# Substitutions in a minibinder against a transglycosylase SLT domain-containing protein

Target, a transglycosylase SLT domain-containing protein from Gammaproteobacteria: MHKQSMAFILLTSLFWGEVAYGHGLPSFTELIEAASPAVVKIEAVQAEQIQSVPQLRPNDIPKIFQDLFERYSKRNHIDVTWSIAISRRESSFAPDARSHANARGLMQLLPSTAKYVNKGTVSGARLNQANTNIRLGTEYLEYLKKKNRGNEVLATASYNAGYHRIKKWLPDEAMPAELWIELIPYRETREYVKNVYAYRQVYHTRLGREGNILAPILDMKMGG

Starting minibinder: DETEVERLLERVAKFLAEADFDNFDPEDIRLIRLIIMLVFLLEALQEDDDDDNDEIKEILMEQIRNLLDELERRIKKKKKKK

This is the structural model for those sequences.
């Protein structure tokens, strides 16, 4: 049996609602049924293709911030969709955002993280400046990517939950990325990773790029 | 929009319920894995109250439609519909 047989077993398990390692993962049938609205009774008329709701809000970013993300992402050898998606998830592009834990600015950097990456103290006022925040945030993403041997899924989870915690969740035997993501123990981190990749697809598309942002993930080994 | 999400997810479910996995090659399986992951992303967004998600949902749905179209094309070709 080849490595593809492992992936095939996972797909088959999803069809029959069982996951060899998983607790709490819905079966494939349950996933499909959960995506079908429980409000099917209301939906008899919905088959009439009424769809456009003028509630679409752009995931727009001010041009000056976009230019900074492009500059520093290139400098740090990371995909610009990744840094922009992190900022979209962390602050919705608010340069003065501040969390209860004192995370600051566009990429929600903790002062301790900023100090580590900058190799010196950075004031909160400096962290609210877009140039400083994006520079240090993209440097931190590169650092996490390197620590995770190029694995951007693990680096994304590490941005939210911390590298050392993510390391504790790695399995002894390698598993597919999509399974590992669904098995992340903390709901916040699990949803964070999925949200960031959904945002990455938006910005991938807005850049005029073809294809699916998820395709490279399927070749990643998680653990082992 | 919710009606379109429901139709698309029903189309995914029907395809997978009718699928003969013994006839799938590794690229077919890869496309199915992408679809499943996109469905998971779409479900995660539905639990989020953020109004900005409508554009993202539409993009994810378009990706799912494109992958299903490609899978159906590949299955048809294998059946030699001459």
């Amino acid at each position: 049996m080849h490595k593809q047989s492992m992936a095939f077993i996972l797909l088959t398990s999803l069809f029959w609602g069982e996951v060899a390692y998983g607790h709490g993962l819905p079966s494939f049938t349950e996933l499909i049924e959960a995506a079908s609205p429980a409000v099917v009774k209301i939906e008899a008329v919905q088959a009439e293709q009424i769809q456009s709701v003028p509630q679409l809000r752009p995931n727009d970013i001010p041009k000056i911030f976009q230019d900074l993300f492009e500059r520093y992402s290139k400098r740090n050898h990371i995909d610009v969709t990744w840094s922009i998606a992190i900022s979209r998830r962390e602050s919705s592009f608010a340069p003065d955002a501040r969390s209860h834990a004192n995370a600051r600015g566009l990429m929600q950097l903790l002062p301790s993280t900023a100090k580590y990456v900058n190799k010196g103290t950075v004031s909160g006022a400096r962290l609210n400046q877009a140039n400083t925040n994006i520079r240090l945030g993209t440097e931190y993403l590169e650092y996490l990517k390197k620590k995770n041997r190029g694995n951007e899924v693990l680096a994304t989870a590490s941005y939210n939950a911390g590298y050392h915690r993510i390391k504790k969740w790695l399995p002894d035997e390698a598993m597919p990325a999509e399974l590992w993501i669904e098995l992340i123990p903390y709901r916040e981190t699990r949803e964070y990773v999925k949200n960031v990749y959904a945002y990455r697809q938006v910005y991938h598309t807005r850049l005029g790029r073809e294809g699916n942002i998820l395709a490279p993930i399927l070749d990643m080994k998680m653990g082992g | 929009d919710e009606t379109e999400v429901e139709r698309l997810l029903e189309r995914v479910a029907k395809f997978l319920a009718e699928a003969d996995f013994d006839n799938f090659d590794p690229e077919d399986i890869r496309l199915i894995r992408l679809i499943i992951m996109l469905v998971f992303l779409l479900e995660a967004l539905q639990e989020d109250d953020d109004d900005d998600n409508d554009e993202i949902k539409e993009i994810l749905m378009e990706q799912i439609r494109n992958l299903l179209d490609e899978l159906e094309r590949r299955i048809k070709k294998k059946k030699k519909k001459k």

All structures and effects described here are computational predictions, and none has been confirmed by experiment.

## R7M, I29M, A44G, D52L

This candidate ranks lower than the starting design, which remains the incumbent. In helix 3, binder Asp52 forms a salt bridge with target Arg88; leucine trades it for nonpolar contact with target Pro58, Asn59, Arg88 and Tyr199. In helix 2, Gly44 only grazes target Lys194, against which alanine rests. Binder positions 7 and 29 make no stable target contact in either form. The lost charge pair and glycine's poor helix propensity are both plausible costs.

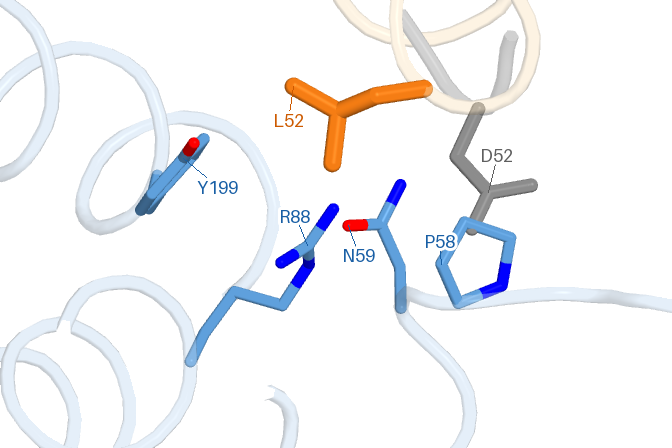
D52L near target Pro58, Asn59, Arg88 and Tyr199, with the old binder superposed on the new pose (old side chain gray, new orange, target residues blue). Dashes in these pictures mark polar contacts in a single prediction; the description keeps to bonds found in a majority of the models.

## D1M, A13K, A44T

These substitutions are predicted to be beneficial, and the candidate becomes the incumbent. Binder Thr44 adds a hydroxyl and hydrogen-bonds to target Lys194, where alanine offers only nonpolar contact. Binder positions 1 and 13 lack persistent target contacts before and after. The hydrogen bond is the likeliest explanation, although the binder also shifts and A44T is not tested alone.

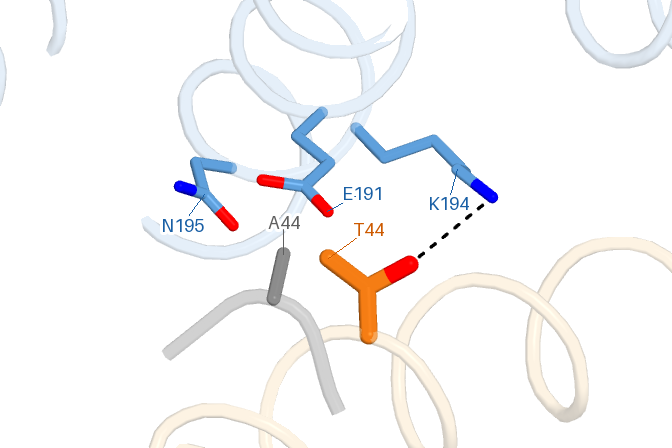
A44T beside target Glu191, Lys194 and Asn195.

## M37L, E43W, Q63L

The candidate ranks far below the incumbent. In helix 2, binder Met37 reaches target Glu178, Leu214, Ile217 and Leu218, whereas the shorter, branched leucine retains only Ile217. In helix 3, Leu63 still meets target Gln201 but cannot reproduce glutamine's hydrogen bonds to Asn212 and the Gly211 backbone. Binder Trp43 merely brushes target Trp16, which appears to be little compensation.

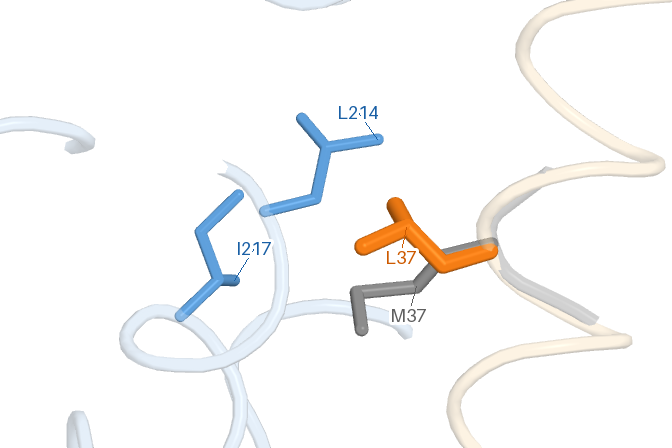
M37L with target Leu214 and Ile217, the old binder superposed on the new pose.

## F21M, R33N, L34Y, E55Q

A strongly deleterious effect is predicted, and the binder cannot be placed reliably. In the incumbent, helix 2 residue Arg33 forms a salt bridge with target Glu178 and hydrogen-bonds to the Leu218 backbone; asparagine is uncharged and probably too short for this. Tyrosine may crowd the site where binder Leu34 meets target Leu214, Ala215 and Leu218. The binder also gives up the charge pairing Glu55 with target Arg206, and the ring of Phe21 that lies against target Leu10.

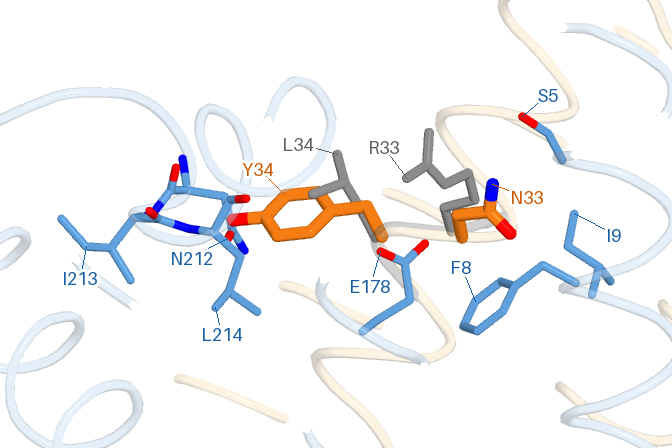
L34Y and R33N overlaid on the incumbent's pose, near target Phe8, Glu178, Asn212 and Leu214.

## F21Y, R30F, F40V, Q63L

This set is predicted to destabilize the complex substantially. Binder Leu63 again lacks glutamine's hydrogen bonds, and Val40 contacts target Lys194 instead of Glu182. Loop residue Tyr21 leaves target Leu10, while Phe30 keeps Leu218 and adds Ala215. As the binder shifts, its Met37 loses target Ile217 and its Glu47 loses a salt bridge to Arg187. The cost may be spread across these changes.

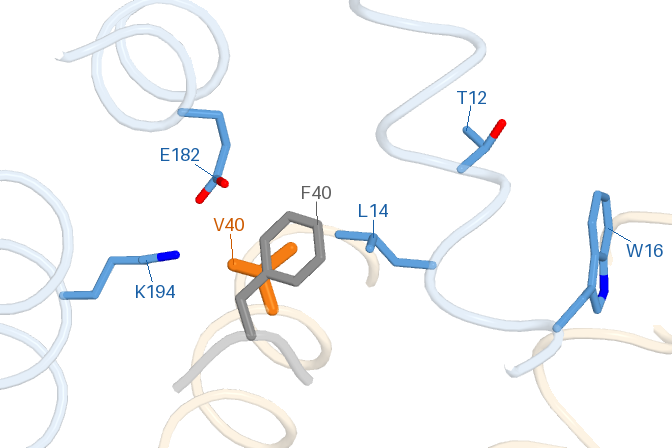
F40V among target Thr12, Leu14, Trp16, Glu182 and Lys194.

## D25S, R33L, I56Q

The candidate ranks much lower, with no dependable binding geometry. Binder Leu33 can supply neither the charge nor the hydrogen bond of arginine. Gln56 puts a polar amide where isoleucine, in helix 3, fits against target Ala198, Tyr199 and Val202. Either could account for the result; binder Asp25, in a loop, has no lasting target contact to lose.

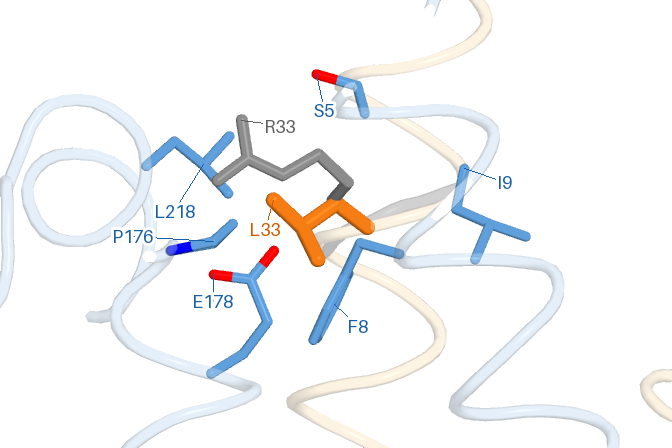
R33L overlaid on the incumbent's pose, near target Pro176, Glu178 and Leu218.

## F21I, R33N, M37F, T44L

These substitutions are predicted to be highly deleterious and leave the binder's position uncertain. The Arg33 salt bridge to target Glu178 is again removed, as is the hydroxyl that links binder Thr44 to target Lys194. A rigid ring at binder position 37 may fit poorly where flexible methionine lies among target Leu214, Ile217 and Leu218. Any contribution from F21I is unresolved.

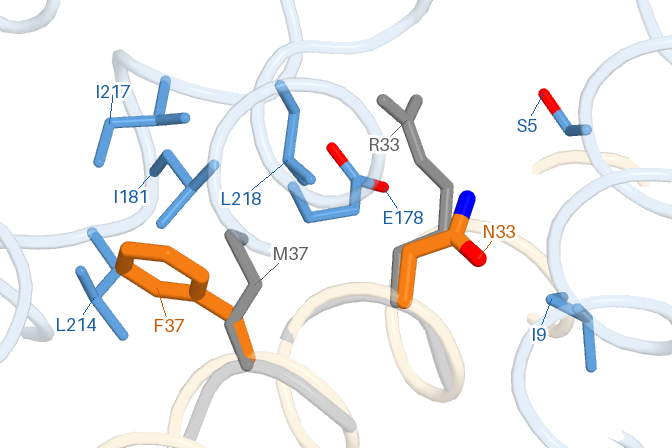
M37F and R33N overlaid on the incumbent's pose, near target Glu178, Leu214, Ile217 and Leu218.

## R33H, E55A, I56L

Marked destabilization is predicted, again without a credible pose. Histidine is shorter than arginine and mostly uncharged, so binder His33 is probably a poor partner for target Glu178. Ala55 cannot maintain glutamate's bonds to target Asn59 and Arg206. Leu56 stays hydrophobic but changes the shape presented to target Val202, with an effect that cannot be separated from the others.

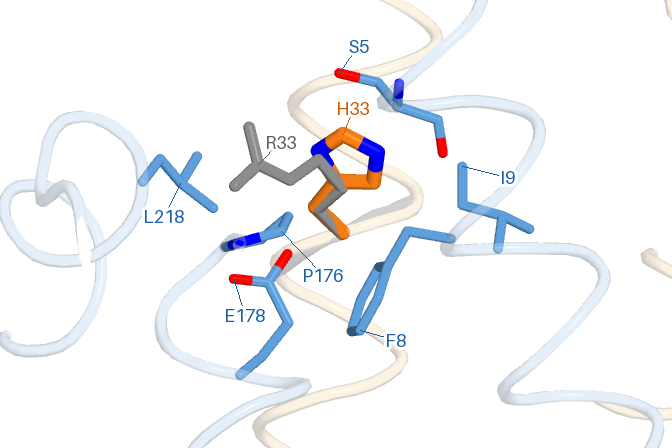
R33H overlaid on the incumbent's pose, near target Pro176, Glu178 and Leu218.

## D22V, P26N, V39Y, E55V

The combination is predicted to be neutral and is not carried forward. Binder Val55 gives up the hydrogen bond to target Asn59 and the salt bridge to Arg206, while Tyr39 in helix 2 newly reaches target Ala7. Binder positions 22 and 26 still have no regular target partner. The Glu55 interactions thus appear dispensable, unless the tyrosine offsets their loss.

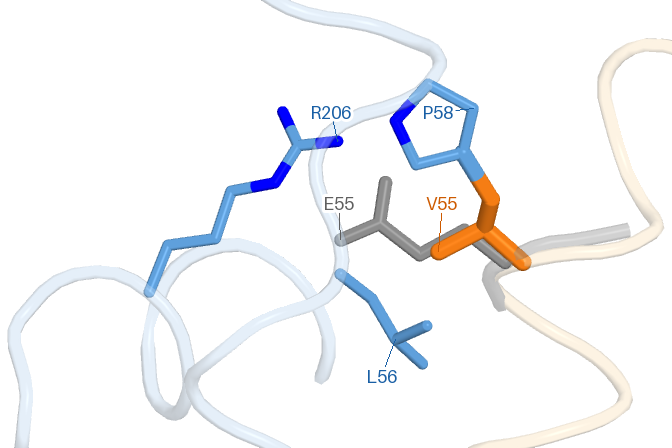
E55V with target Leu56, Pro58 and Arg206, the old binder superposed on the new pose.

## F21I, M37W, F40H, E47Q

This candidate falls far below the incumbent and adopts a different pose. Binder Trp37 gains target Ile181 but loses Leu218, His40 has only marginal contact with Glu182, and Ile21 moves from Leu10 to Phe8. Binder Gln47 forfeits the salt bridge to target Arg187, though it also removes a like charge near Glu191. The bulk of tryptophan may be what displaces the binder.

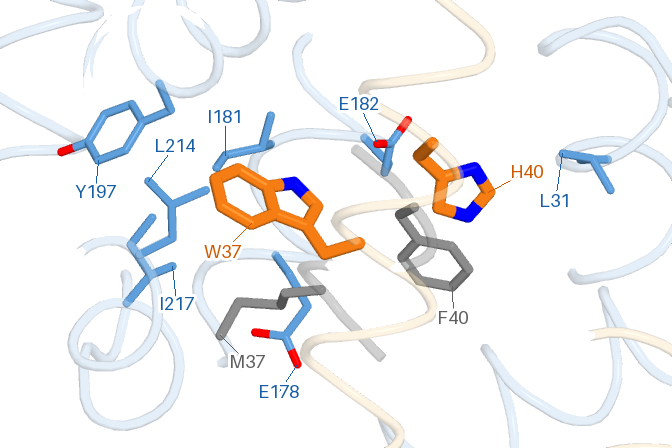
M37W and F40H near target Glu178, Ile181, Glu182, Leu214 and Ile217.

## I29G, R33N, I59A

A large deleterious effect is predicted, and no well-defined arrangement emerges. Besides losing Arg33, the binder loses most of the Ile59 side chain, which extends from helix 3 to target Gln201, Val202 and Thr205. Binder Ile29 has no consistent target contact, but glycine there could loosen helix 2.

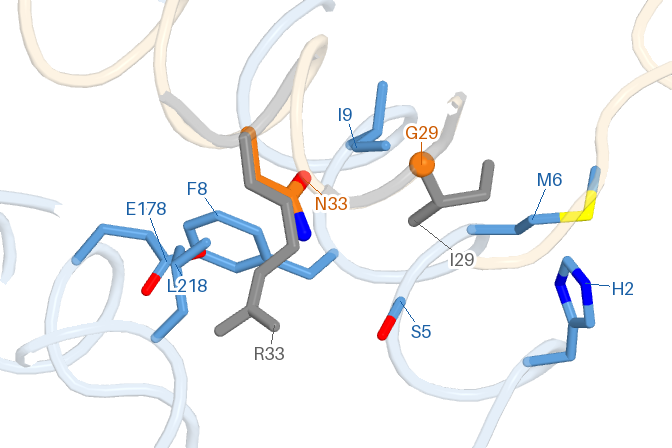
R33N and I29G overlaid on the incumbent's pose, near target Met6, Phe8, Glu178 and Leu218.

## R30K, D52E, I56K

The candidate ranks far lower, and its placement is unreliable even though binder Arg33 is intact. R30K, beside target Leu218, and D52E, beside target Pro58, both conserve charge. I56K instead brings a charge to the largely nonpolar patch of target Ala198, Tyr199 and Val202, making it the most probable cause.

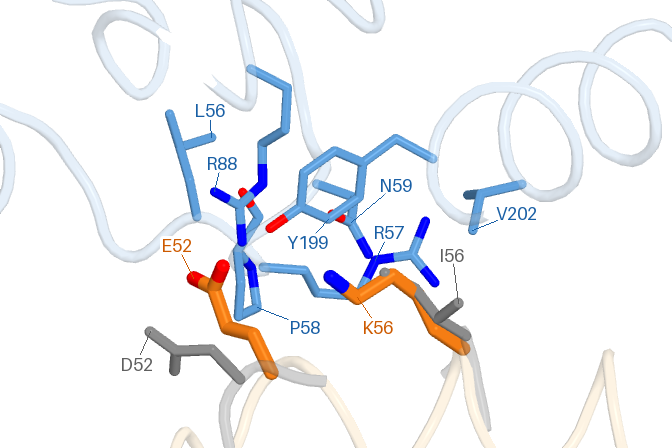
I56K and D52E overlaid on the incumbent's pose, near target Pro58, Arg88, Tyr199 and Val202.

## F21W, L38A, E43I

These substitutions are predicted to destabilize the complex. In helix 2, binder Ala38 retains little of leucine's contact with target Leu214. Trp21 exchanges target Leu10 for Phe8, and position 43 has no firm target contact as either residue. The binder shifts, breaking its Glu47 salt bridge to target Arg187 and its Gln63 hydrogen bonds. The contacts do not single out a cause.

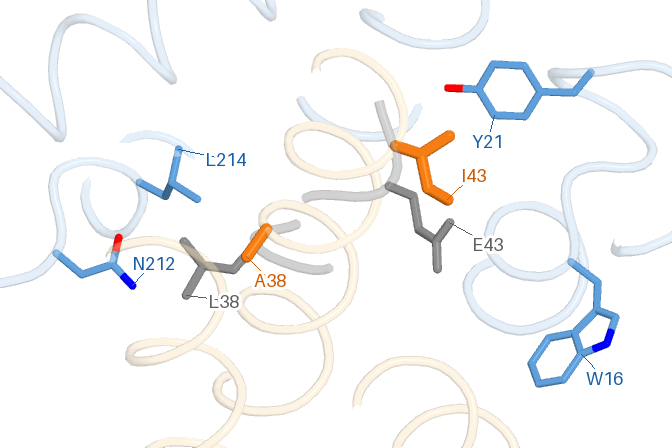
E43I and L38A near target Trp16, Tyr21, Asn212 and Leu214.

## K13A, F21Y, F40Q

The predicted effect is neutral, so the incumbent stands. Where binder Phe40 simply rests against target Glu182, glutamine hydrogen-bonds to it and to the Glu178 backbone, and also touches Ala7 and Leu11. Binder Ala13 gains target Met6, while Tyr21 loses Leu10. A polar side chain is apparently accommodated at position 40, but the added contacts bring no net gain here.

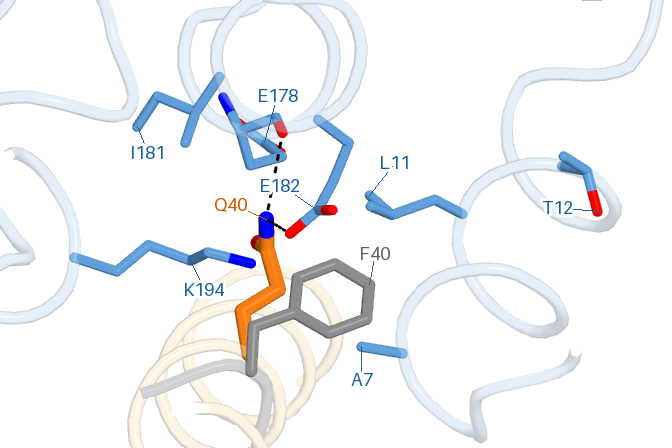
F40Q among target Ala7, Leu11, Glu178 and Glu182.

## L38S, F40R, L41I, D48Q

The candidate ranks higher and becomes the incumbent, carrying all of these helix 2 substitutions forward. Binder Arg40 hydrogen-bonds to the target Leu14 backbone and lies against Phe15, Glu18 and Glu182, acidic surroundings that should suit a positive charge. Gln48 hydrogen-bonds to target Glu191 and Asn195, whereas aspartate hardly reaches Asn195. In the shifted pose, binder Lys13 and Leu16 also meet target Phe15.

These gains seem to outweigh several losses. Binder Ile41 keeps target Lys194 and Leu214 but not Tyr197 or Ala198, Ser38 scarcely contacts Leu214, and Gln63 no longer bonds to Gly211 or Asn212. Shrinking residue 38 is therefore not necessarily costly.

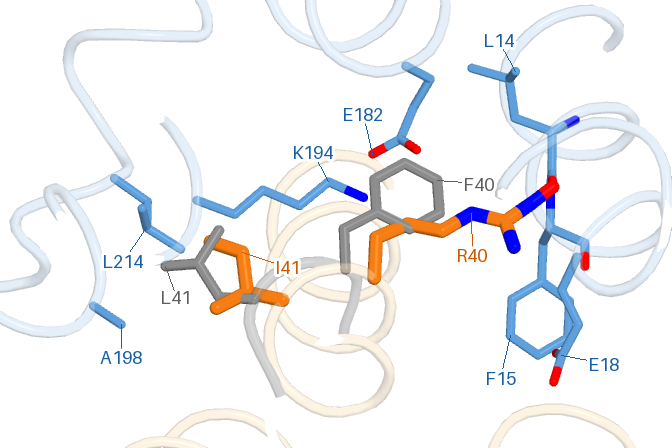
F40R and L41I near target Leu14, Phe15, Glu18, Glu182, Lys194 and Leu214.

## I32E, I36G, V39I

This set is predicted to be neutral and is not retained. Binder positions 32, 36 and 39, all in helix 2, lose their respective contacts with target Phe8, Leu11 and Phe15. Binder Lys13, Leu16 and Phe21 also disengage from this target helix, while Glu55 regains a hydrogen bond to target Asn59. The unchanged ranking suggests that the target's N-terminal helix contributes little through these hydrophobic contacts.

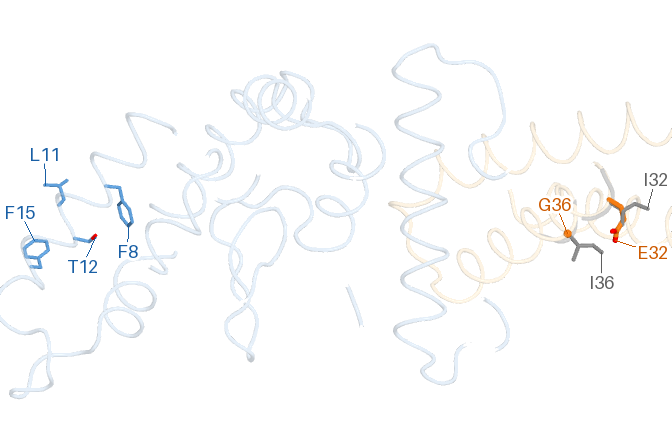
I36G and I32E beside target Phe8, Leu11, Thr12 and Phe15.

## R33L, I41Q, I56V

Severe destabilization is predicted, with no trustworthy pose. Binder Leu33 again removes the charge facing target Glu178. Gln41 places a polar group by target Leu214, and Val56 offers less hydrophobic surface to Ala198, Tyr199 and Val202. The result matches those of the other Arg33 replacements, although none is tested in isolation.

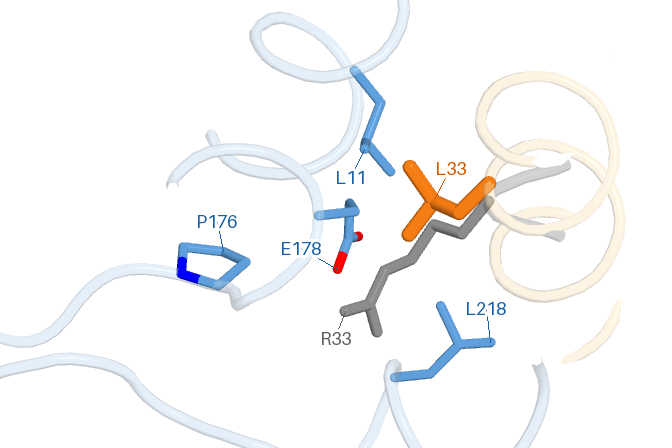
R33L overlaid on the incumbent's pose, near target Leu11, Pro176, Glu178 and Leu218.

## Final design and interface preferences

The best design carries D1M, A13K, L38S, F40R, L41I, A44T and D48Q. It ranks far higher than the starting design and has a confidently predicted interface.

Final sequence: METEVERLLERVKKFLAEADFDNFDPEDIRLIRLIIMSVRILETLQEQDDDDNDEIKEILMEQIRNLLDELERRIKKKKKKK

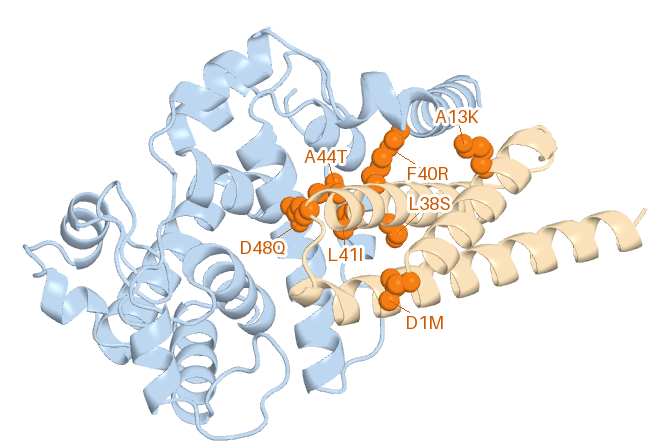
The final complex, with the target pale blue, the binder pale orange and side chains that differ from the start shown as orange spheres.

The predictions most consistently favor arginine at binder position 33, linking target Glu178 and the Leu218 backbone. They also favor hydrophobic side chains of suitable shape: Leu34 and Met37 against target Leu214 and Leu218, leucine or isoleucine at 41, and Ile56 and Ile59 against target Val202. Further along helix 2, they favor hydrogen-bonding residues: Arg40 near target Glu18 and Glu182, Thr44 at Lys194, and Gln48 at Glu191 and Asn195. Binder Glu55 and the hydrophobic contacts with the target's N-terminal helix appear more tolerant of change.

The predictions argue against replacing binder Arg33, Met37 or Ile56, and against leucine in place of Gln63, since every such candidate ranks far lower. Because substitutions always come in groups, these preferences remain inferences.